# Shaping a nanobody against ribosomal protein uS15

How does a binder grip a surface where small nonpolar side chains lie among charged ones? It must cover the nonpolar parts closely without stripping water from a charge and leaving it unpartnered. That is the problem at this largely helical site on small ribosomal subunit protein uS15 from Pseudomonadota.

Target sequence: MSLSTEKKAAIVAEFGRDAKDTGSSEVQIALLTAQINHLQAHFAEHKKDHHGRRGLLRMVSRRRKLLDYLKRTDLALYQSTIARLGLRR

Starting nanobody: EVQLVESGGGLVQPGGSLTLSCAASGFTVSRLAMAWYRQAPGKKRELVAGINTLGRITYMDSVKGRFTISRDNAKNSVYLQMNSLRAEDTAVYYCAAFRFTGIDITEYWGQGTLVTVSS

This is the structural model for those sequences.
């Protein structure tokens, strides 16, 4: 089950510079984090869904790449983003 | 218990004005992202206006310049001032609140108030 349209819009408005800021690294990280957490509960109960699990792993990898990029390019925003999303090491 | 109660809806002529109110209880409106959504018959629910937890205000393009969202912390309420109303603004309007707890989003919704714009 994917995130509702209302939840996605709330994330964009909350983490973006405006309601249309869907492309920034911090917004993409926030959207991926919400989607990853939504799906992790599903796969804890449906361990034989290998096709869906590959999708989850790709999202985790993409989030990691975005986090690495943000850390290199804007450390203060990186630290704020991980704190707000609860992504500390 | 979190509750959101909308009021102020009604029948209005095109070009008219209405003020919607959302009284909140169980939380402080300044602490959550607050928004107005609307749903017209046969359409998906859409964001109309919002105030995020940092105080940034957003509007959908079709209402920008006509609608104003505001927050009154003393009354723990959020308002939507609707001016220059058009037939396409006819919808049920919902007050919504979004609590961000780390990576989780909790949604709270009111029951809605009907706005009808008709000549």

All structures and effects on binding described here are computed rather than measured, and they may be mistaken. Residues are numbered sequentially along each chain, not by an antibody scheme. Every replacement is in the nanobody, and each step is compared with the current lead, which at first is the starting design.

## 1. T58→I

T58 in CDR2 rests against target A19. What does T58→I do?

Predicted binding is essentially unchanged, and the replacement is not kept. Isoleucine reaches target A13 and D18 as well as A19. Binder N52 gains a hydrogen bond to the target's E14 backbone, and binder R56 meets target R17, yet these extra contacts bring no clear benefit.

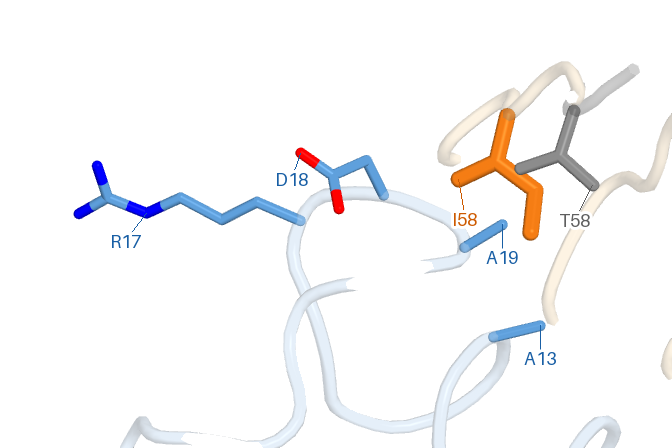
T58→I beside target A13, R17, D18 and A19, with the old side chain gray, the new one orange and target residues blue. Here and below, any dashes link polar atoms that lie close in one sampled model; some don't hold up in repeat predictions, and the text doesn't count them.

## 2. F100→L

The ring of F100 in CDR3 lies across target A10, I11, E14 and F15. How does F100→L fare?

It underperforms in silico and is dropped. The model finds no reliable placement for the variant. Leucine is still nonpolar, but it probably cannot cover this patch as a broad, flat ring does.

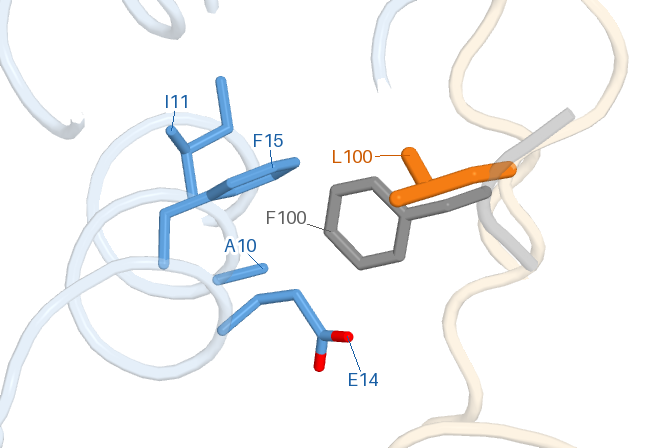
F100→L, overlaid on the current lead's pose, with target A10, I11, E14 and F15.

## 3. N52→R

N52 in CDR2 hydrogen-bonds to the backbone of target A13 and touches E14. What follows from N52→R?

The predicted effect is negative, so asparagine stays. The complex is too uncertain to read contacts from. Although arginine might seem a natural partner for glutamate, it may be too long for a position so near the target's backbone.

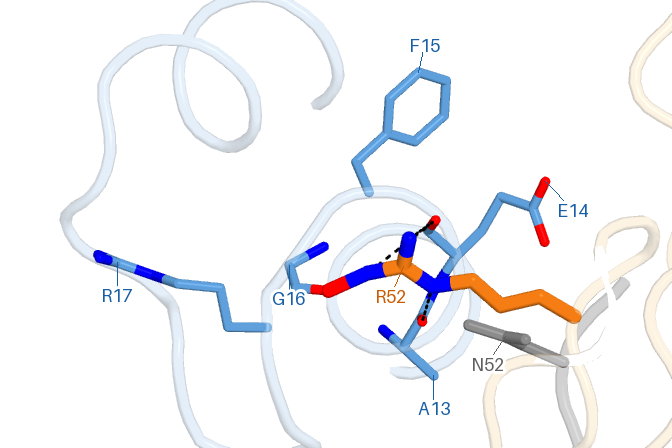
N52→R beside the target stretch from A13 to R17.

## 4. L54→I and F100→V

L54 in CDR2 only grazes target R84, while F100 covers the patch around target I11 and F15. What happens with L54→I and F100→V together?

The pair is a predicted loss and is set aside. No dependable pose emerges. Losing the ring is a plausible cause, given step 2, but the share of L54→I is unknown.

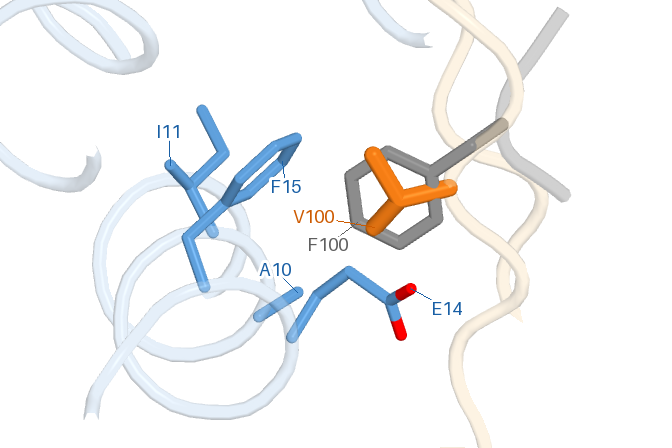
F100→V with target A10, I11, E14 and F15.

## 5. I103→Y

I103 in CDR3 contacts target T33, N37 and L85. How does I103→Y compare?

The variant is about as likely to bind, by the model, and the current lead stands. Tyrosine retains only the N37 contact, while binder R45 gains a salt bridge to target E6 and binder L54 settles against target R84. These gains and losses may cancel.

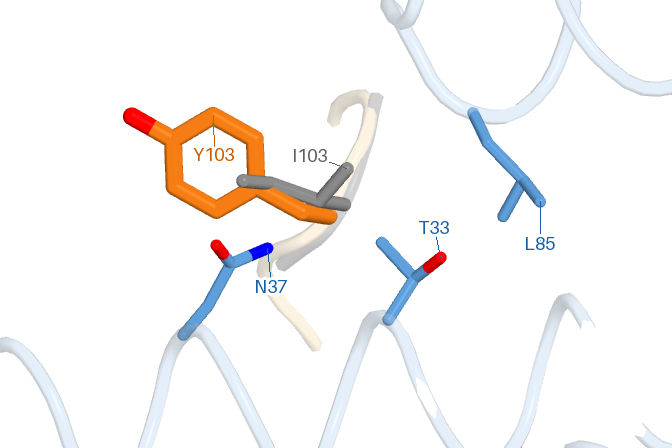
I103→Y near target T33, N37 and L85.

## 6. F98→K and F100→V

In CDR3, F98 sits on target A10, which F100 also touches along with I11, E14 and F15. What comes of F98→K with F100→V?

Predicted binding is reduced, and both phenylalanines remain. The variant cannot be placed with confidence. Removing both rings and bringing a charge to a nonpolar spot could each contribute.

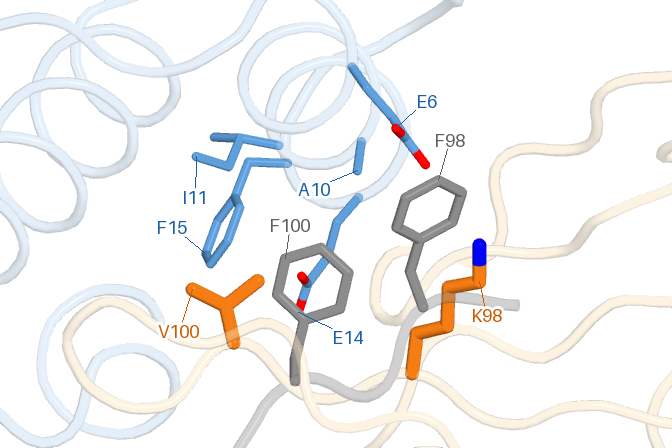
F98→K and F100→V with target E6, A10, I11, E14 and F15.

## 7. N52→I and R56→P

N52 bonds to the target's A13 backbone, and R56 in CDR2 brushes target G16 and R17. What is the effect of N52→I plus R56→P?

This design is less likely to bind, by the model, and is not kept. Its position on the target is unresolved. Isoleucine's side chain cannot hydrogen-bond and proline restricts the loop, so either could be responsible.

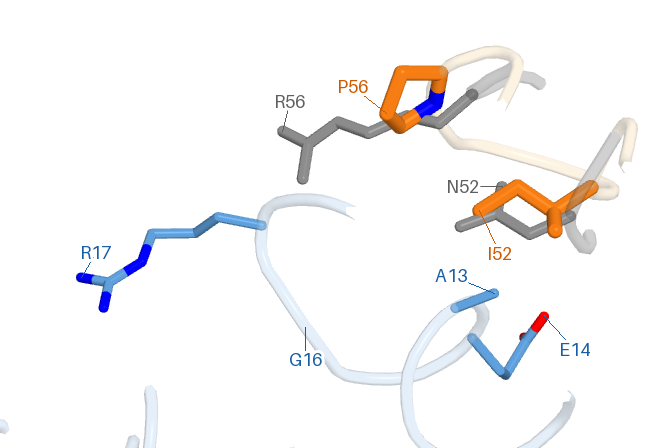
N52→I and R56→P, overlaid on the current lead's pose, with target A13, E14, G16 and R17.

## 8. N52→K and R56→S

What if the same residues, one against target A13 and E14 and the other just reaching G16 and R17, undergo N52→K and R56→S?

The result is a predicted loss, leaving the current lead in place. There is no trustworthy pose to inspect. Together with steps 3 and 7, this suggests that position 52 suits a short polar side chain, though R56→S may also matter.

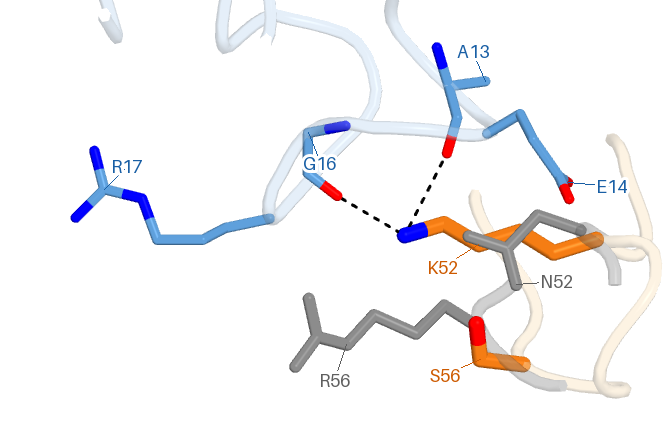
N52→K and R56→S near target A13, E14, G16 and R17.

## 9. L54→I and I105→L

L54 skims target R84, and I105 in CDR3 leans on target K7 and I11. What do the isomer swaps L54→I and I105→L bring?

They underperform in silico and are discarded. The model settles on no clear arrangement, so contacts do not explain the result. Altered branching at either position may disturb the fit.

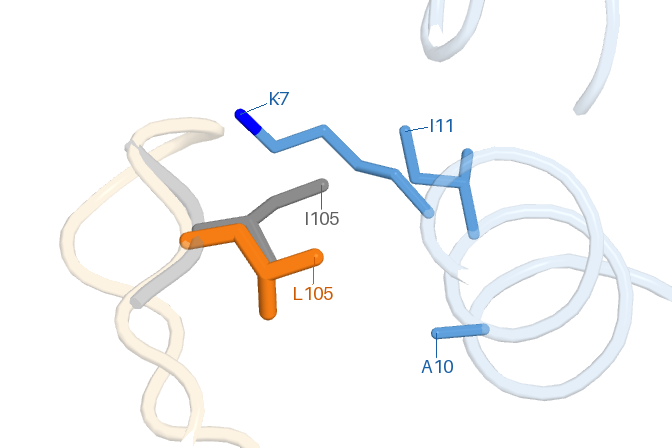
I105→L with target K7, A10 and I11.

## 10. R56→Y and F98→Y

R56 lies at the fringe of target G16 and R17, and F98 covers target A10. How do R56→Y and F98→Y perform?

Their predicted effect is negative, and neither is retained. The binding geometry is uncertain. A hydroxyl near target A10 might lack a partner, or a ring might fit poorly at binder position 56.

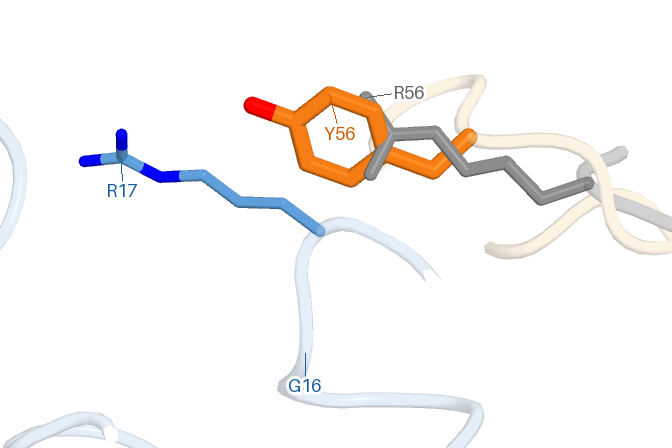
R56→Y beside target G16 and R17.

## 11. I105→K

I105 touches target K7 and I11. What does I105→K do on its own?

Predicted binding is reduced, so lysine is rejected. No convincing complex is modelled. A likely reason is repulsion between the new positive charge and the target's K7.

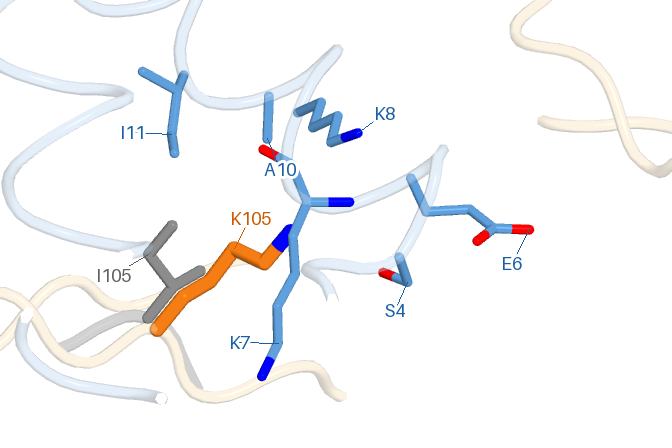
I105→K, overlaid on the current lead's pose, with target residues including K7, K8 and I11.

## 12. F100→G and G102→W

F100 spans target A10, I11, E14 and F15, while G102 in CDR3 hardly reaches target R84 and L85. What results from F100→G with G102→W?

By the model, the variant is less likely to bind, and it is dropped. It has no well-defined pose. A ring further along the loop apparently does not substitute for F100, and moving the glycine may also reshape CDR3.

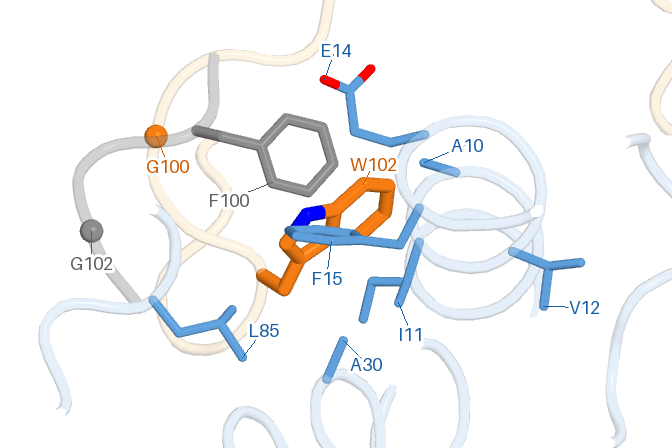
F100→G and G102→W, overlaid on the current lead's pose, with target residues including I11, E14, F15 and L85.

## 13. A33→L

A33 in CDR1 makes only faint contact with target E14. What does A33→L change?

It gives a large predicted gain and becomes the current lead. Leucine lies against target A10 and A13, probably filling space that alanine leaves open over these small residues. Elsewhere, binder R45 forms a salt bridge with target E6, N52 bonds to the target's E14 backbone and R56 meets target R17, while I103 loses target L85. The same added contacts appear in step 1 or 5 without benefit, which points to leucine's own packing as the main cause.

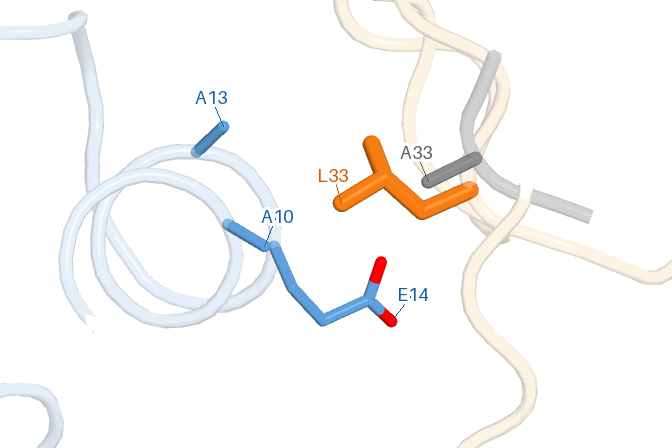
A33→L with target A10, A13 and E14.

## 14. F100→D and E107→Q

F100 now contacts target I11, E14 and F15, and E107 in CDR3 is only just within reach of target K7. How does the design respond to F100→D and E107→Q?

The predicted effect is strongly negative, and the pair is not kept. The model cannot place it reliably. Aspartate removes the ring and puts a negative charge near target E14, a likely penalty, although E107→Q is not tested separately.

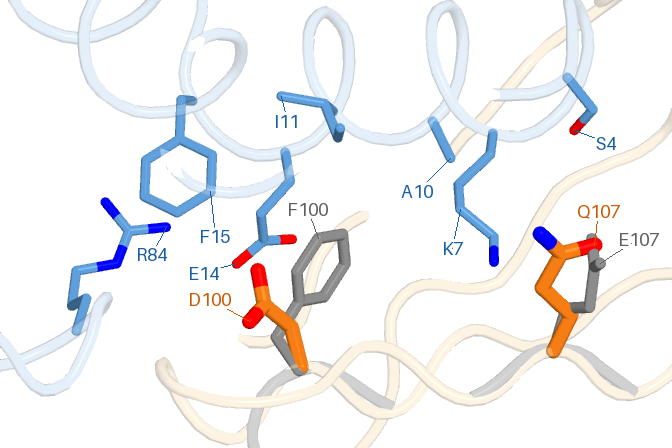
F100→D and E107→Q, overlaid on the current lead's pose, with target residues including K7, I11, E14 and F15.

## 15. T58→I and G102→V

T58 now rests on target D18 and A19, and G102 lightly touches target R84, L85 and G86. What do T58→I and G102→V do together?

They outperform the current lead in silico, and both are carried forward. I58 adds contact with target A13. V102 touches target G86 and hydrogen-bonds through its backbone to target N37, which binder I103 no longer contacts. Added packing at either position may help. T58→I is neutral in step 1, but that design lacks L33, so the credit cannot be assigned to valine alone.

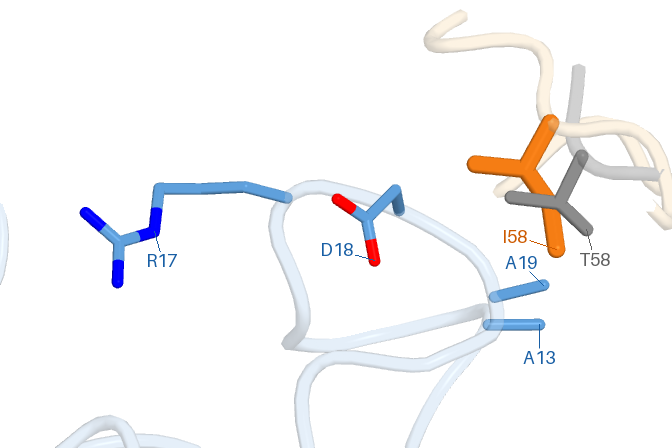
T58→I near target A13, R17, D18 and A19.

## 16. I105→D and E107→Q

In the current lead, I105 lies against target I11 and E107 against target K7. What is the outcome of I105→D with E107→Q?

Predicted binding is improved, and this variant becomes the current lead. D105 forms a salt bridge with target K7, which Q107 merely brushes. Binder F98 and F100 both gain contact with K7, F100 regains target A10, and V102 loses target G86. The negative charge may be better placed at 105 than at 107. That fits the predicted loss with lysine in step 11, though neither replacement is isolated.

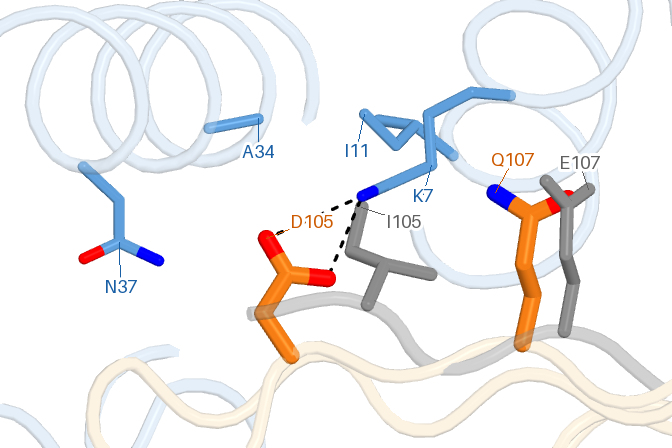
I105→D and E107→Q with target K7, I11, A34 and N37.

## 17. N52→H

N52 now touches target E14 and hydrogen-bonds to its backbone. Where does N52→H lead?

It brings a large predicted loss, so asparagine is retained. Histidine still touches E14, but the hydrogen bond is gone. Its bulkier ring probably cannot present a donor where the small amide does.

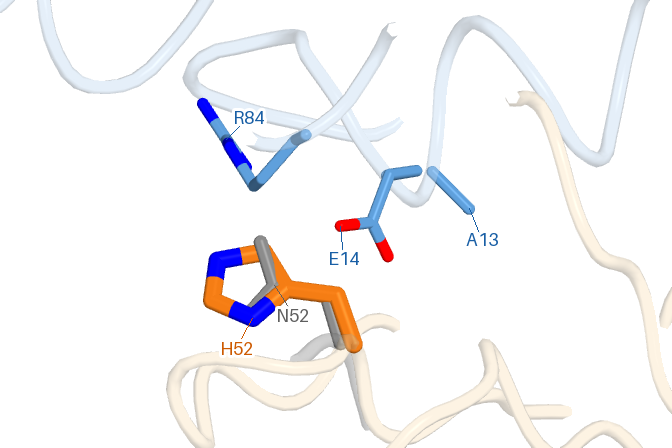
N52→H with target A13, E14 and R84.

## What does this target want from a binder?

The best design overall comes from step 16 and carries A33→L, T58→I, G102→V, I105→D and E107→Q. It far outperforms the start in silico, and its interface is modelled with confidence.

Final sequence: EVQLVESGGGLVQPGGSLTLSCAASGFTVSRLLMAWYRQAPGKKRELVAGINTLGRIIYMDSVKGRFTISRDNAKNSVYLQMNSLRAEDTAVYYCAAFRFTVIDDTQYWGQGTLVTVSS

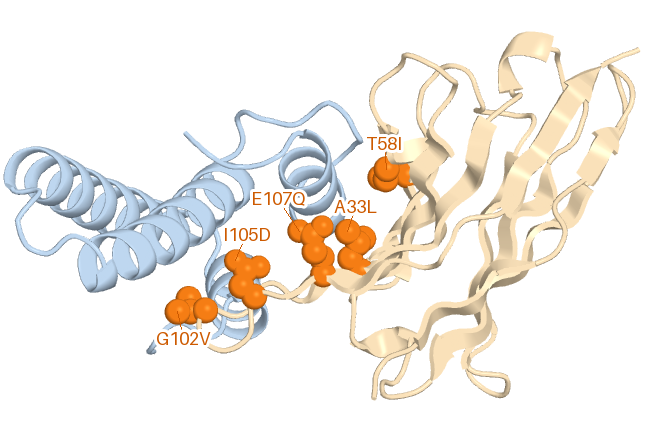
The whole final complex, with the target pale blue, the binder pale orange and the side chains that differ from the start as orange spheres.

The predictions favor nonpolar cover for the target helix bearing A10, I11, A13 and F15. The binder supplies it with leucine at 33, the clearest single gain, and phenylalanine at 100. Phenylalanine at 98 lies alongside, though it is varied only in pairs.

They also favor closely fitted polar groups around that core. Binder N52 and T53 hydrogen-bond to target E14, and aspartate at 105, introduced with glutamine at 107, pairs with target K7. In the framework, Y37, R45 and W109 gather around target E6 and D61 pairs with target K20, although none of these is varied.

At the edges, the model favors isoleucine at 58 and valine at 102 in combination. In the final complex, I58 meets target A13 and D18, and V102 bonds backbone to backbone with target L85.

The predictions argue against smaller or acidic side chains at 100, bulkier or nonpolar ones at 52, and a positive charge at 105. Extra contacts alone do not ensure a predicted gain.